# Tuning a nanobody against a helix-turn-helix regulator

A histidine on one of the target's helices marked this site, with a tyrosine, a phenylalanine and a tryptophan of the starting nanobody gathered around it. The target was a helix-turn-helix transcriptional regulator from Bacteroidota, possibly just one domain of it. Nothing was measured at the bench: the structures were computed, and each effect was judged from the predicted interface.

Target sequence: MNTSKLPKKIMLRQHEITADFMKIIDQHLDDVLANRVTEMFEIKDIADTIHIHPTHLSNTIKLVTGCSPCSFYEEKIMNIARQQLKETNKPVAAIAGQLTFDPSNFVKFFKRFEGTSPKQYREKEQATQSETEKSEMITI

Starting nanobody: EVQLVESGGGQVETGGSLRLSCQASGSTDSIDFMAWFRQRPGKEREFVATIFSSYNYRTYGSSVKGRFTISRDNAKSTVYLQMNSLKPEDTAVYYCYALTSPSFSWGQGTQVTVSS

Co-folded model of the target and the binder:
Amino acid sequence: MNTSKLPKKIMLRQHEITADFMKIIDQHLDDVLANRVTEMFEIKDIADTIHIHPTHLSNTIKLVTGCSPCSFYEEKIMNIARQQLKETNKPVAAIAGQLTFDPSNFVKFFKRFEGTSPKQYREKEQATQSETEKSEMITI
Amino acid sequence: EVQLVESGGGQVETGGSLRLSCQASGSTDSIDFMAWFRQRPGKEREFVATIFSSYNYRTYGSSVKGRFTISRDNAKSTVYLQMNSLKPEDTAVYYCYALTSPSFSWGQGTQVTVSS
Repeated sequence: MNTSKLPKKIMLRQHEITADFMKIIDQHLDDVLANRVTEMFEIKDIADTIHIHPTHLSNTIKLVTGCSPCSFYEEKIMNIARQQLKETNKPVAAIAGQLTFDPSNFVKFFKRFEGTSPKQYREKEQATQSETEKSEMITI
Repeated sequence: EVQLVESGGGQVETGGSLRLSCQASGSTDSIDFMAWFRQRPGKEREFVATIFSSYNYRTYGSSVKGRFTISRDNAKSTVYLQMNSLKPEDTAVYYCYALTSPSFSWGQGTQVTVSS
């Protein structure tokens, strides 16, 4: 009888893998935004960096986060896109290009996650931000 | 460092509801996501629900989907687990979890007991 247990609990190593995964994604996305790389990592590239099998990475991330690695990576991309739409006046196509997207694919991607187009999102968020800034000036 | 304090556990009848809270303190700006896990009697700790700090993205374990809802109040640095339609098999110690790259934190756990 094999006495090895099949762990269903989160072990210290699995937390460390998850933290390394997030750090690698963050560094890679910084490199993309700085034009140091021209393509997004695939999940297998991240697994290679950590020196584990892609299946082991996927299982670990699902165990710790409840998400697939792809879903988590896409949420990080969405967070960058939201920030640029709120905080800059960059054309939507320029934001897409910086994130290595074709502009039409970026619009579809953004809409799938946010429910609105990037243009609609920017208009809503910048209007709200302008109202907040006026309110803060009045209360001084 | 991040410290997590759970509350809201207790006894409830089958079909009842409870709301768990997890308040985070310390370096809370560094939290990537928060989650709930549970350990049922004689079982290993298992995933219940996740909420990301910066997004509305949420995930649920299959056994709780449709009955449990995770939410947050950023002003209070607090994550909630609304548990509806509770069953005896939901009896467990519920743990709050936060990932704070490169580290992580667990709460001490809160007991939920569902009786007939």

Residues were numbered sequentially along each chain, without an antibody numbering scheme. Every replacement was made in the nanobody and compared with the parent sequence, meaning the best design up to that step.

## Step 1: Phe52→Asp

Phe52, in CDR2, rested against the target's Phe72. Replacing it with aspartate was expected to hurt, and the starting design remained the parent sequence.

The variant could not be placed reliably, so there were no new contacts to read. Aspartate probably failed because it removed a ring-to-ring contact and brought a charge to a nonpolar surface, where shedding water is costly.

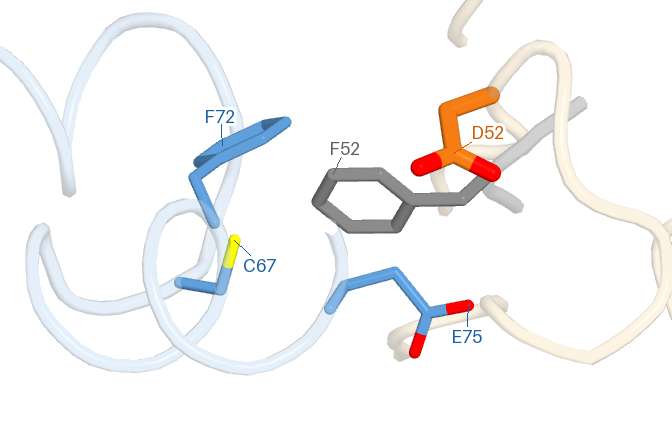
Phe52→Asp beside the target's Cys67, Phe72 and Glu75, with the old side chain in gray, the new one in orange and target residues in blue. Only one of the repeated predictions is pictured each time, with dashes for its possible hydrogen bonds; the text goes by what most predictions agree on, which may be fewer bonds.

## Step 2: Tyr55→Ile

Further along CDR2, Tyr55 lay against the target's Glu75 and Asn79. Isoleucine here was expected to help, and the variant became the parent sequence.

Ile55 touched the same residues, so the contacts alone did not explain the gain. A compact, branched side chain may simply have fitted more easily against this helix, where the tyrosine hydroxyl had shown no hydrogen bond to the target.

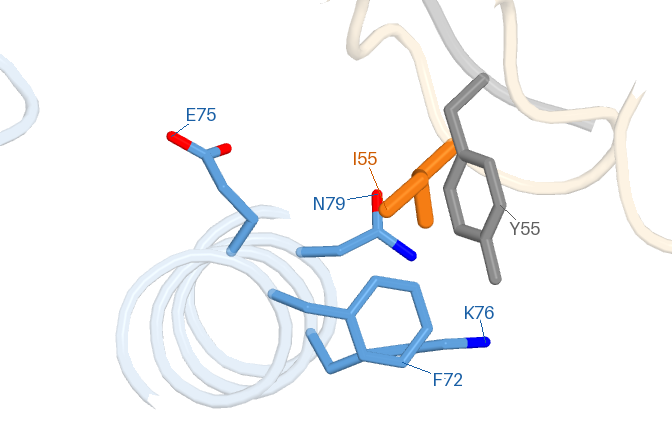
Tyr55→Ile near the target's Phe72, Glu75, Lys76 and Asn79, with the old binder overlaid on the new pose.

## Step 3: Phe52→Tyr

In the updated parent sequence, Phe52 sat among the target's Met22, Cys67 and Phe72. The replacement added just a hydroxyl to its ring. That was expected to hurt badly, and Phe52 stayed.

No dependable binding mode emerged. The likely problem was that the hydroxyl needed both room and a hydrogen-bond partner, and this largely nonpolar patch offered little of either. Keeping an aromatic ring was not enough.

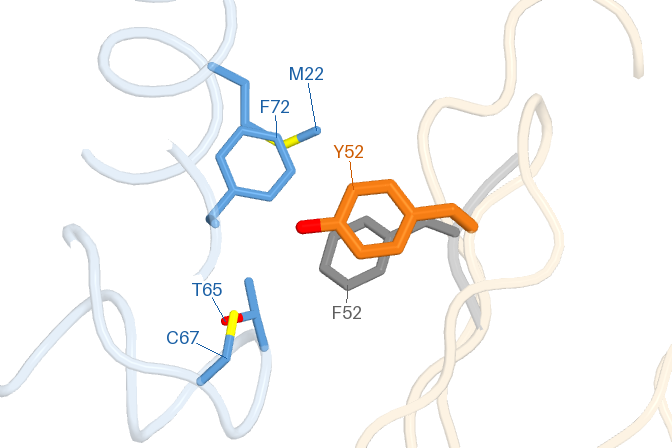
Phe52→Tyr overlaid on the earlier pose, among the target's Met22, Thr65, Cys67 and Phe72.

## Step 4: Phe104→Gln

Phe104, in CDR3, covered the target's Leu12 and His15. With glutamine in its place, the prediction fell sharply: the replacement was expected to hurt a great deal and was dropped.

The model no longer settled on a trustworthy complex. Leucine and the face of a histidine ring both offer surface for close packing, and a flexible side chain ending in a strongly hydrated amide was probably a poor cover for them.

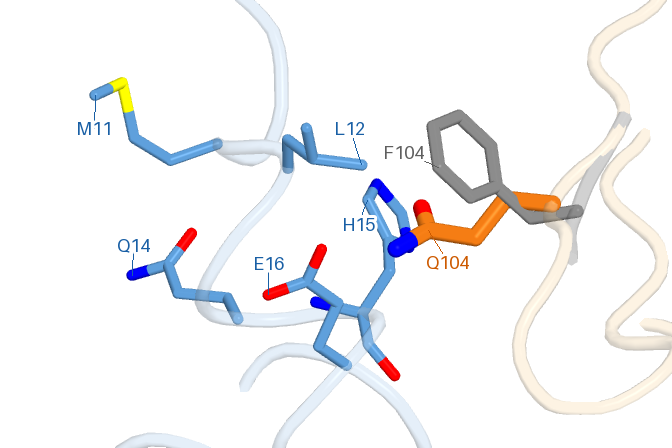
Phe104→Gln overlaid on the earlier pose, with the target's Met11, Leu12, Gln14, His15 and Glu16.

## Step 5: Thr50→Asp

Thr50, in CDR2, formed a hydrogen bond with the backbone of the target's Thr65. Aspartate was expected to hurt severely, so the parent sequence kept its threonine.

The variant's position on the target was uncertain. A threonine hydroxyl can donate a hydrogen bond, whereas a charged aspartate can only accept one. If the partner was the backbone carbonyl, the replacement would have turned a favorable pairing into a repulsion between oxygens.

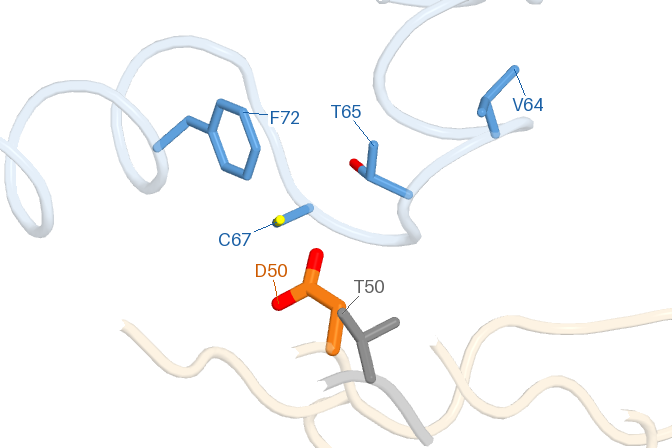
Thr50→Asp next to the target's Val64, Thr65, Cys67 and Phe72.

## Step 6: Phe52→Thr and Leu99→Ala

Phe52 contacted the target's Met22, Cys67 and Phe72, while Leu99 in CDR3 leaned on the target's Thr18 and Ala19. Together, the replacements were expected to hurt heavily, and neither was kept.

No credible complex was predicted. Both side chains became smaller, plausibly leaving gaps in separate parts of the interface. The result agreed with the earlier sensitivity of position 52, but the share due to Leu99→Ala could not be separated out.

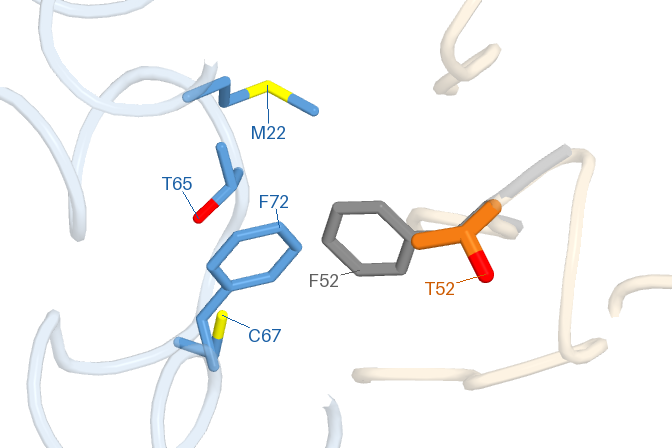
Phe52→Thr overlaid on the earlier pose, facing the target's Met22, Thr65, Cys67 and Phe72.

## Step 7: Phe104→Asn

This step returned to the nanobody ring that lay over the target's Leu12 and His15. Like glutamine, asparagine was expected to hurt greatly, and the parent sequence was unchanged.

Again the docking was unreliable. With amides of both lengths faring badly, the trouble probably lay in their polarity and lack of packing surface more than in their reach.

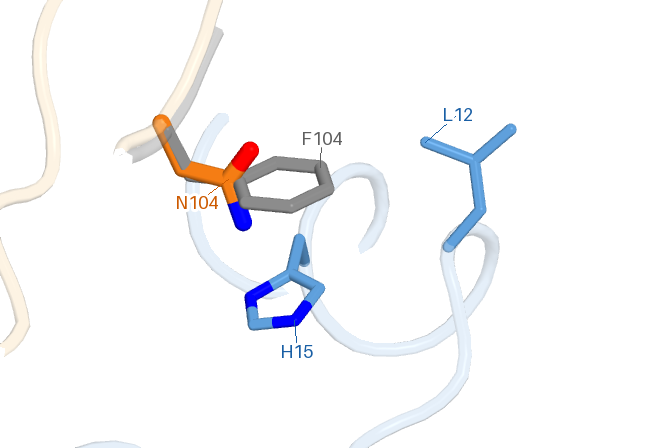
Phe104→Asn overlaid on the earlier pose, beside the target's Leu12 and His15.

## Step 8: Tyr97→Leu

Tyr97, in CDR3, hydrogen-bonded to the target's His15 and pressed against both that residue and the target's Val64. The model expected leucine to hurt considerably, and it was discarded.

It gave no convincing arrangement of the two proteins. Leucine is hydrophobic, but it is shorter than tyrosine and has no hydroxyl, so it probably could not both bridge those residues and satisfy the histidine. This replacement alone could not show whether the ring or the hydrogen bond mattered more.

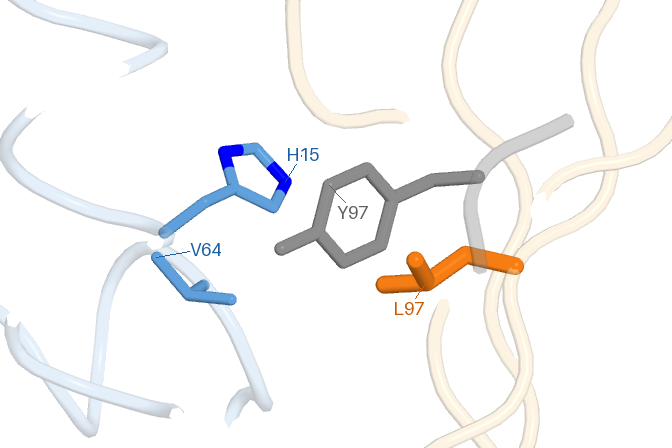
Tyr97→Leu with the target's His15 and Val64.

## Step 9: Thr59→Leu and Ser101→Pro

In the parent sequence, Thr59 of CDR2 also hydrogen-bonded to the backbone of the target's Thr65. Ser101 of CDR3 only grazed the target's Ala19. The pair was expected to hurt substantially and was not carried forward.

The complex could not be modelled with confidence. Leucine removed the hydroxyl at position 59, while proline restricted the CDR3 backbone and may have reshaped the loop. Either could have been responsible.

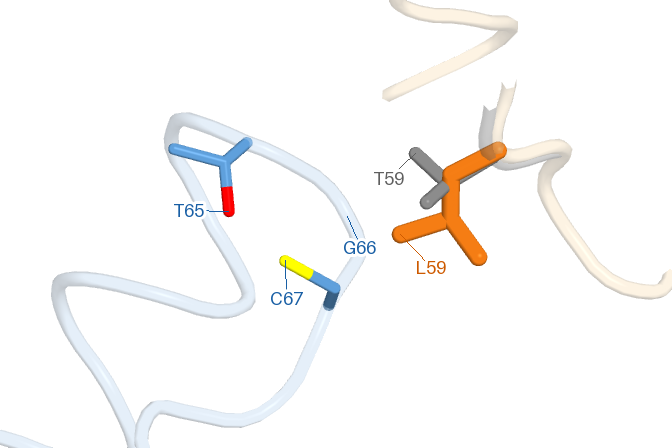
Thr59→Leu overlaid on the earlier pose, near the target's Thr65, Gly66 and Cys67.

## Step 10: Asp32→Phe and Tyr57→Phe

Asp32, in CDR1, touched the target's Met22. Its salt bridge to the target's Lys76, seen in the starting design, was no longer present. Tyr57, in CDR2, lay against the target's Cys67 and Glu75. This combination was expected to help, and both replacements entered the parent sequence.

Phe32 spread across the target's Ala19, Met22 and Lys23, while Phe57 kept the tyrosine's partners. Elsewhere, the nanobody's Phe52 gained contact with the target's Thr65, Ile55 with Lys76, and Leu99 with His15.

A ring at position 32 plausibly suited the alanine, the methionine and the hydrocarbon stem of the lysine better than a carboxylate did. Neither replacement was tried alone, however, so the gain belonged to the pair.

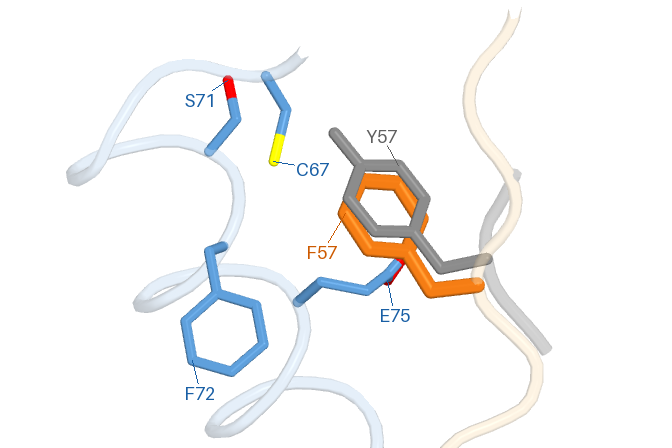
Tyr57→Phe alongside the target's Cys67, Ser71, Phe72 and Glu75.

## Step 11: Ser101→Thr

By now, the nanobody's Ser101 formed a hydrogen bond with the target's Lys23. Threonine, only a methyl group larger, was expected to hurt, and serine was retained.

Thr101 lost that bond and merely brushed the target's Asp26. The nanobody's Leu99 picked up the target's Met22, and Trp106 picked up His15. However, Phe32 lost the target's Ala19 and Lys23, and Phe33 lost Thr18. The branched side chain seemed to have shifted the fit at the expense of CDR1.

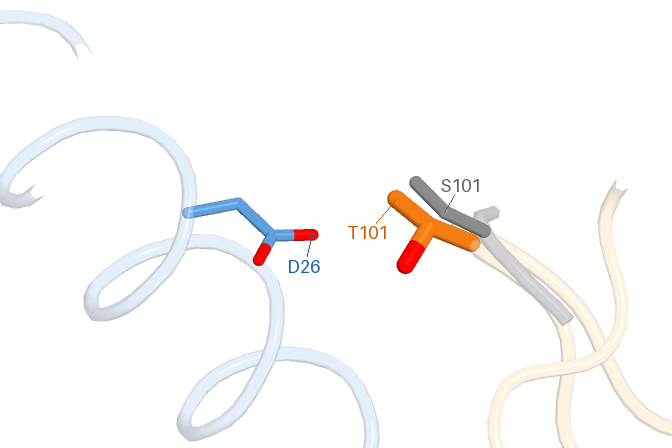
Ser101→Thr near the target's Asp26, with the old binder overlaid on the new pose.

## Step 12: Phe32→Tyr and Ile55→Ala

Phe32 lay across the target's Ala19, Met22 and Lys23, and Ile55 against its Glu75, Lys76 and Asn79. Changing both was expected to hurt, which left the parent sequence as it was.

Tyr32 held on to Met22 only, and Ala55 made just a glancing contact with Asn79. The added hydroxyl may have displaced the ring, and alanine was probably too short to cover the helix. Both positions lost contacts, so neither could be singled out.

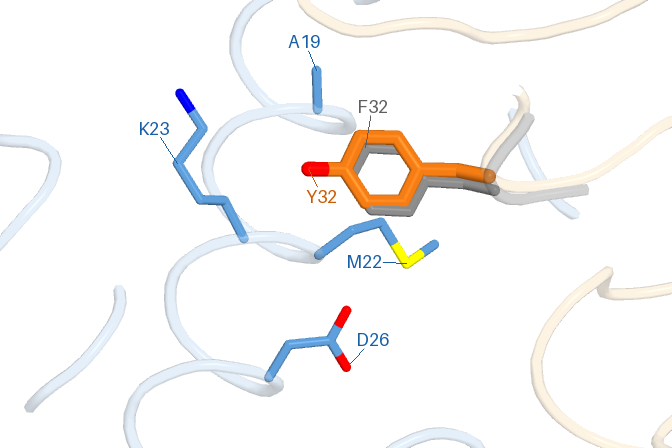
Phe32→Tyr beside the target's Ala19, Met22, Lys23 and Asp26.

## Step 13: Phe104→His

The nanobody's Phe104 still contacted the target's Leu12 and His15. Histidine was expected to make little difference, and the parent sequence kept phenylalanine.

His104 stayed against the target's His15 but no longer reached Leu12. Its flat ring probably preserved enough packing to succeed where the amides had not, which suggested that some polarity was tolerable if the target's histidine remained covered.

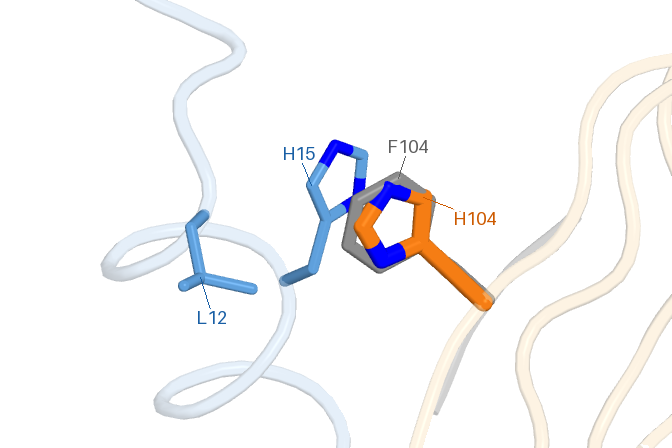
Phe104→His with the target's Leu12 and His15.

## Step 14: Ser54→Asp and Phe104→Met

Ser54, in CDR2, hydrogen-bonded to the target's Lys76, while Phe104 lay on the target's Leu12 and His15. The two replacements together were expected to help and were carried into the parent sequence.

Asp54 formed a salt bridge with Lys76, although the nanobody's Ile55 lost its contact with that lysine. Met104 kept both of phenylalanine's partners. Charge pairing may have strengthened the predicted interaction at one end, while a flexible nonpolar chain moulded itself to the other. The individual contributions were unresolved, but position 104 evidently did not require a ring.

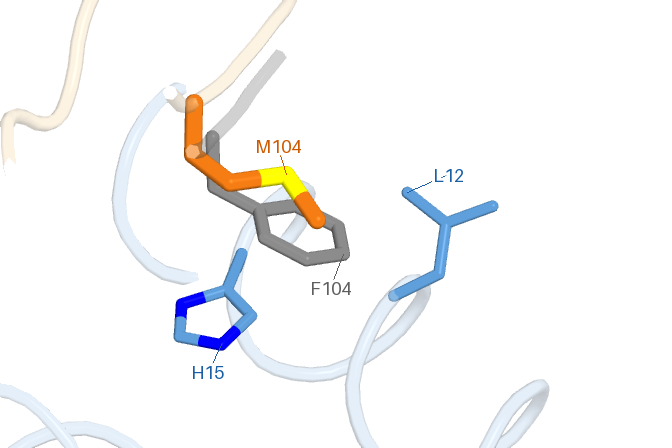
Phe104→Met against the target's Leu12 and His15.

## Step 15: Pro102→Val

Pro102, in CDR3, had only a faint contact with the target's Glu16. Valine was expected to help, and this variant became the parent sequence.

Val102 made no consistent contact with the target, though the nanobody's Ile55 regained the target's Lys76. Direct contacts at position 102 did not explain the gain. Removing proline's backbone constraint may have let CDR3 settle more comfortably.

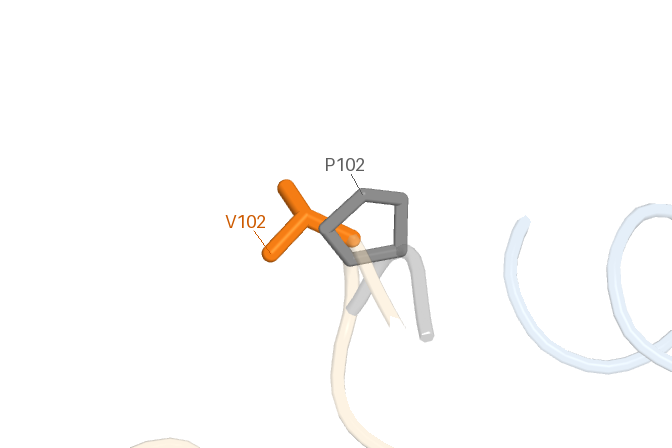
Pro102→Val, with no target residue close enough to be drawn.

## What the predictions favored

The best design came from step 15. It carried Asp32→Phe, Ser54→Asp, Tyr55→Ile, Tyr57→Phe, Pro102→Val and Phe104→Met, and its confidently modelled interface was predicted to be far better than the starting one.

Final nanobody: EVQLVESGGGQVETGGSLRLSCQASGSTDSIFFMAWFRQRPGKEREFVATIFSDINFRTYGSSVKGRFTISRDNAKSTVYLQMNSLKPEDTAVYYCYALTSVSMSWGQGTQVTVSS

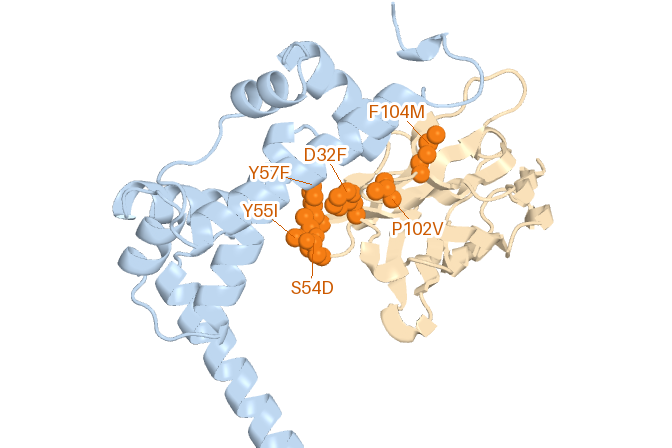
The whole final complex, with the target in pale blue, the nanobody in pale orange and the side chains that differ from the start as orange spheres.

Around the target's His15, the predictions favored a tyrosine at nanobody position 97 that could both pack and hydrogen-bond, with methionine or a ring at 104. Along the target's Thr65 backbone, they favored keeping the small hydroxyl side chains of the nanobody's Thr50 and Thr59, with clearer evidence for Thr50. Beside the target's Cys67 and Phe72, nothing tried matched phenylalanine at nanobody position 52.

The target's helix from Thr18 to Lys23 appeared to suit nonpolar cover from the nanobody's Phe32, Phe33 and Leu99, with a small serine at 101. Its Glu75, Lys76 and Asn79 were met by the nanobody's Ile55 and Phe57, plus Asp54 for the lysine, although that aspartate also sat near the like charge of the target's Asp26. Support for positions 32, 54, 57 and 99 came only from paired replacements. Phe33 and the framework residues Phe37, Glu44 and Phe47 also touched the target but were never varied. Just off the interface, valine was preferred to proline at 102.

The predictions argued against aspartate at nanobody positions 50 and 52, tyrosine at 52, leucine at 97, threonine at 101 and amides at 104. Overall, they favored closely fitted nonpolar side chains, with polar groups placed where the target offered a specific partner.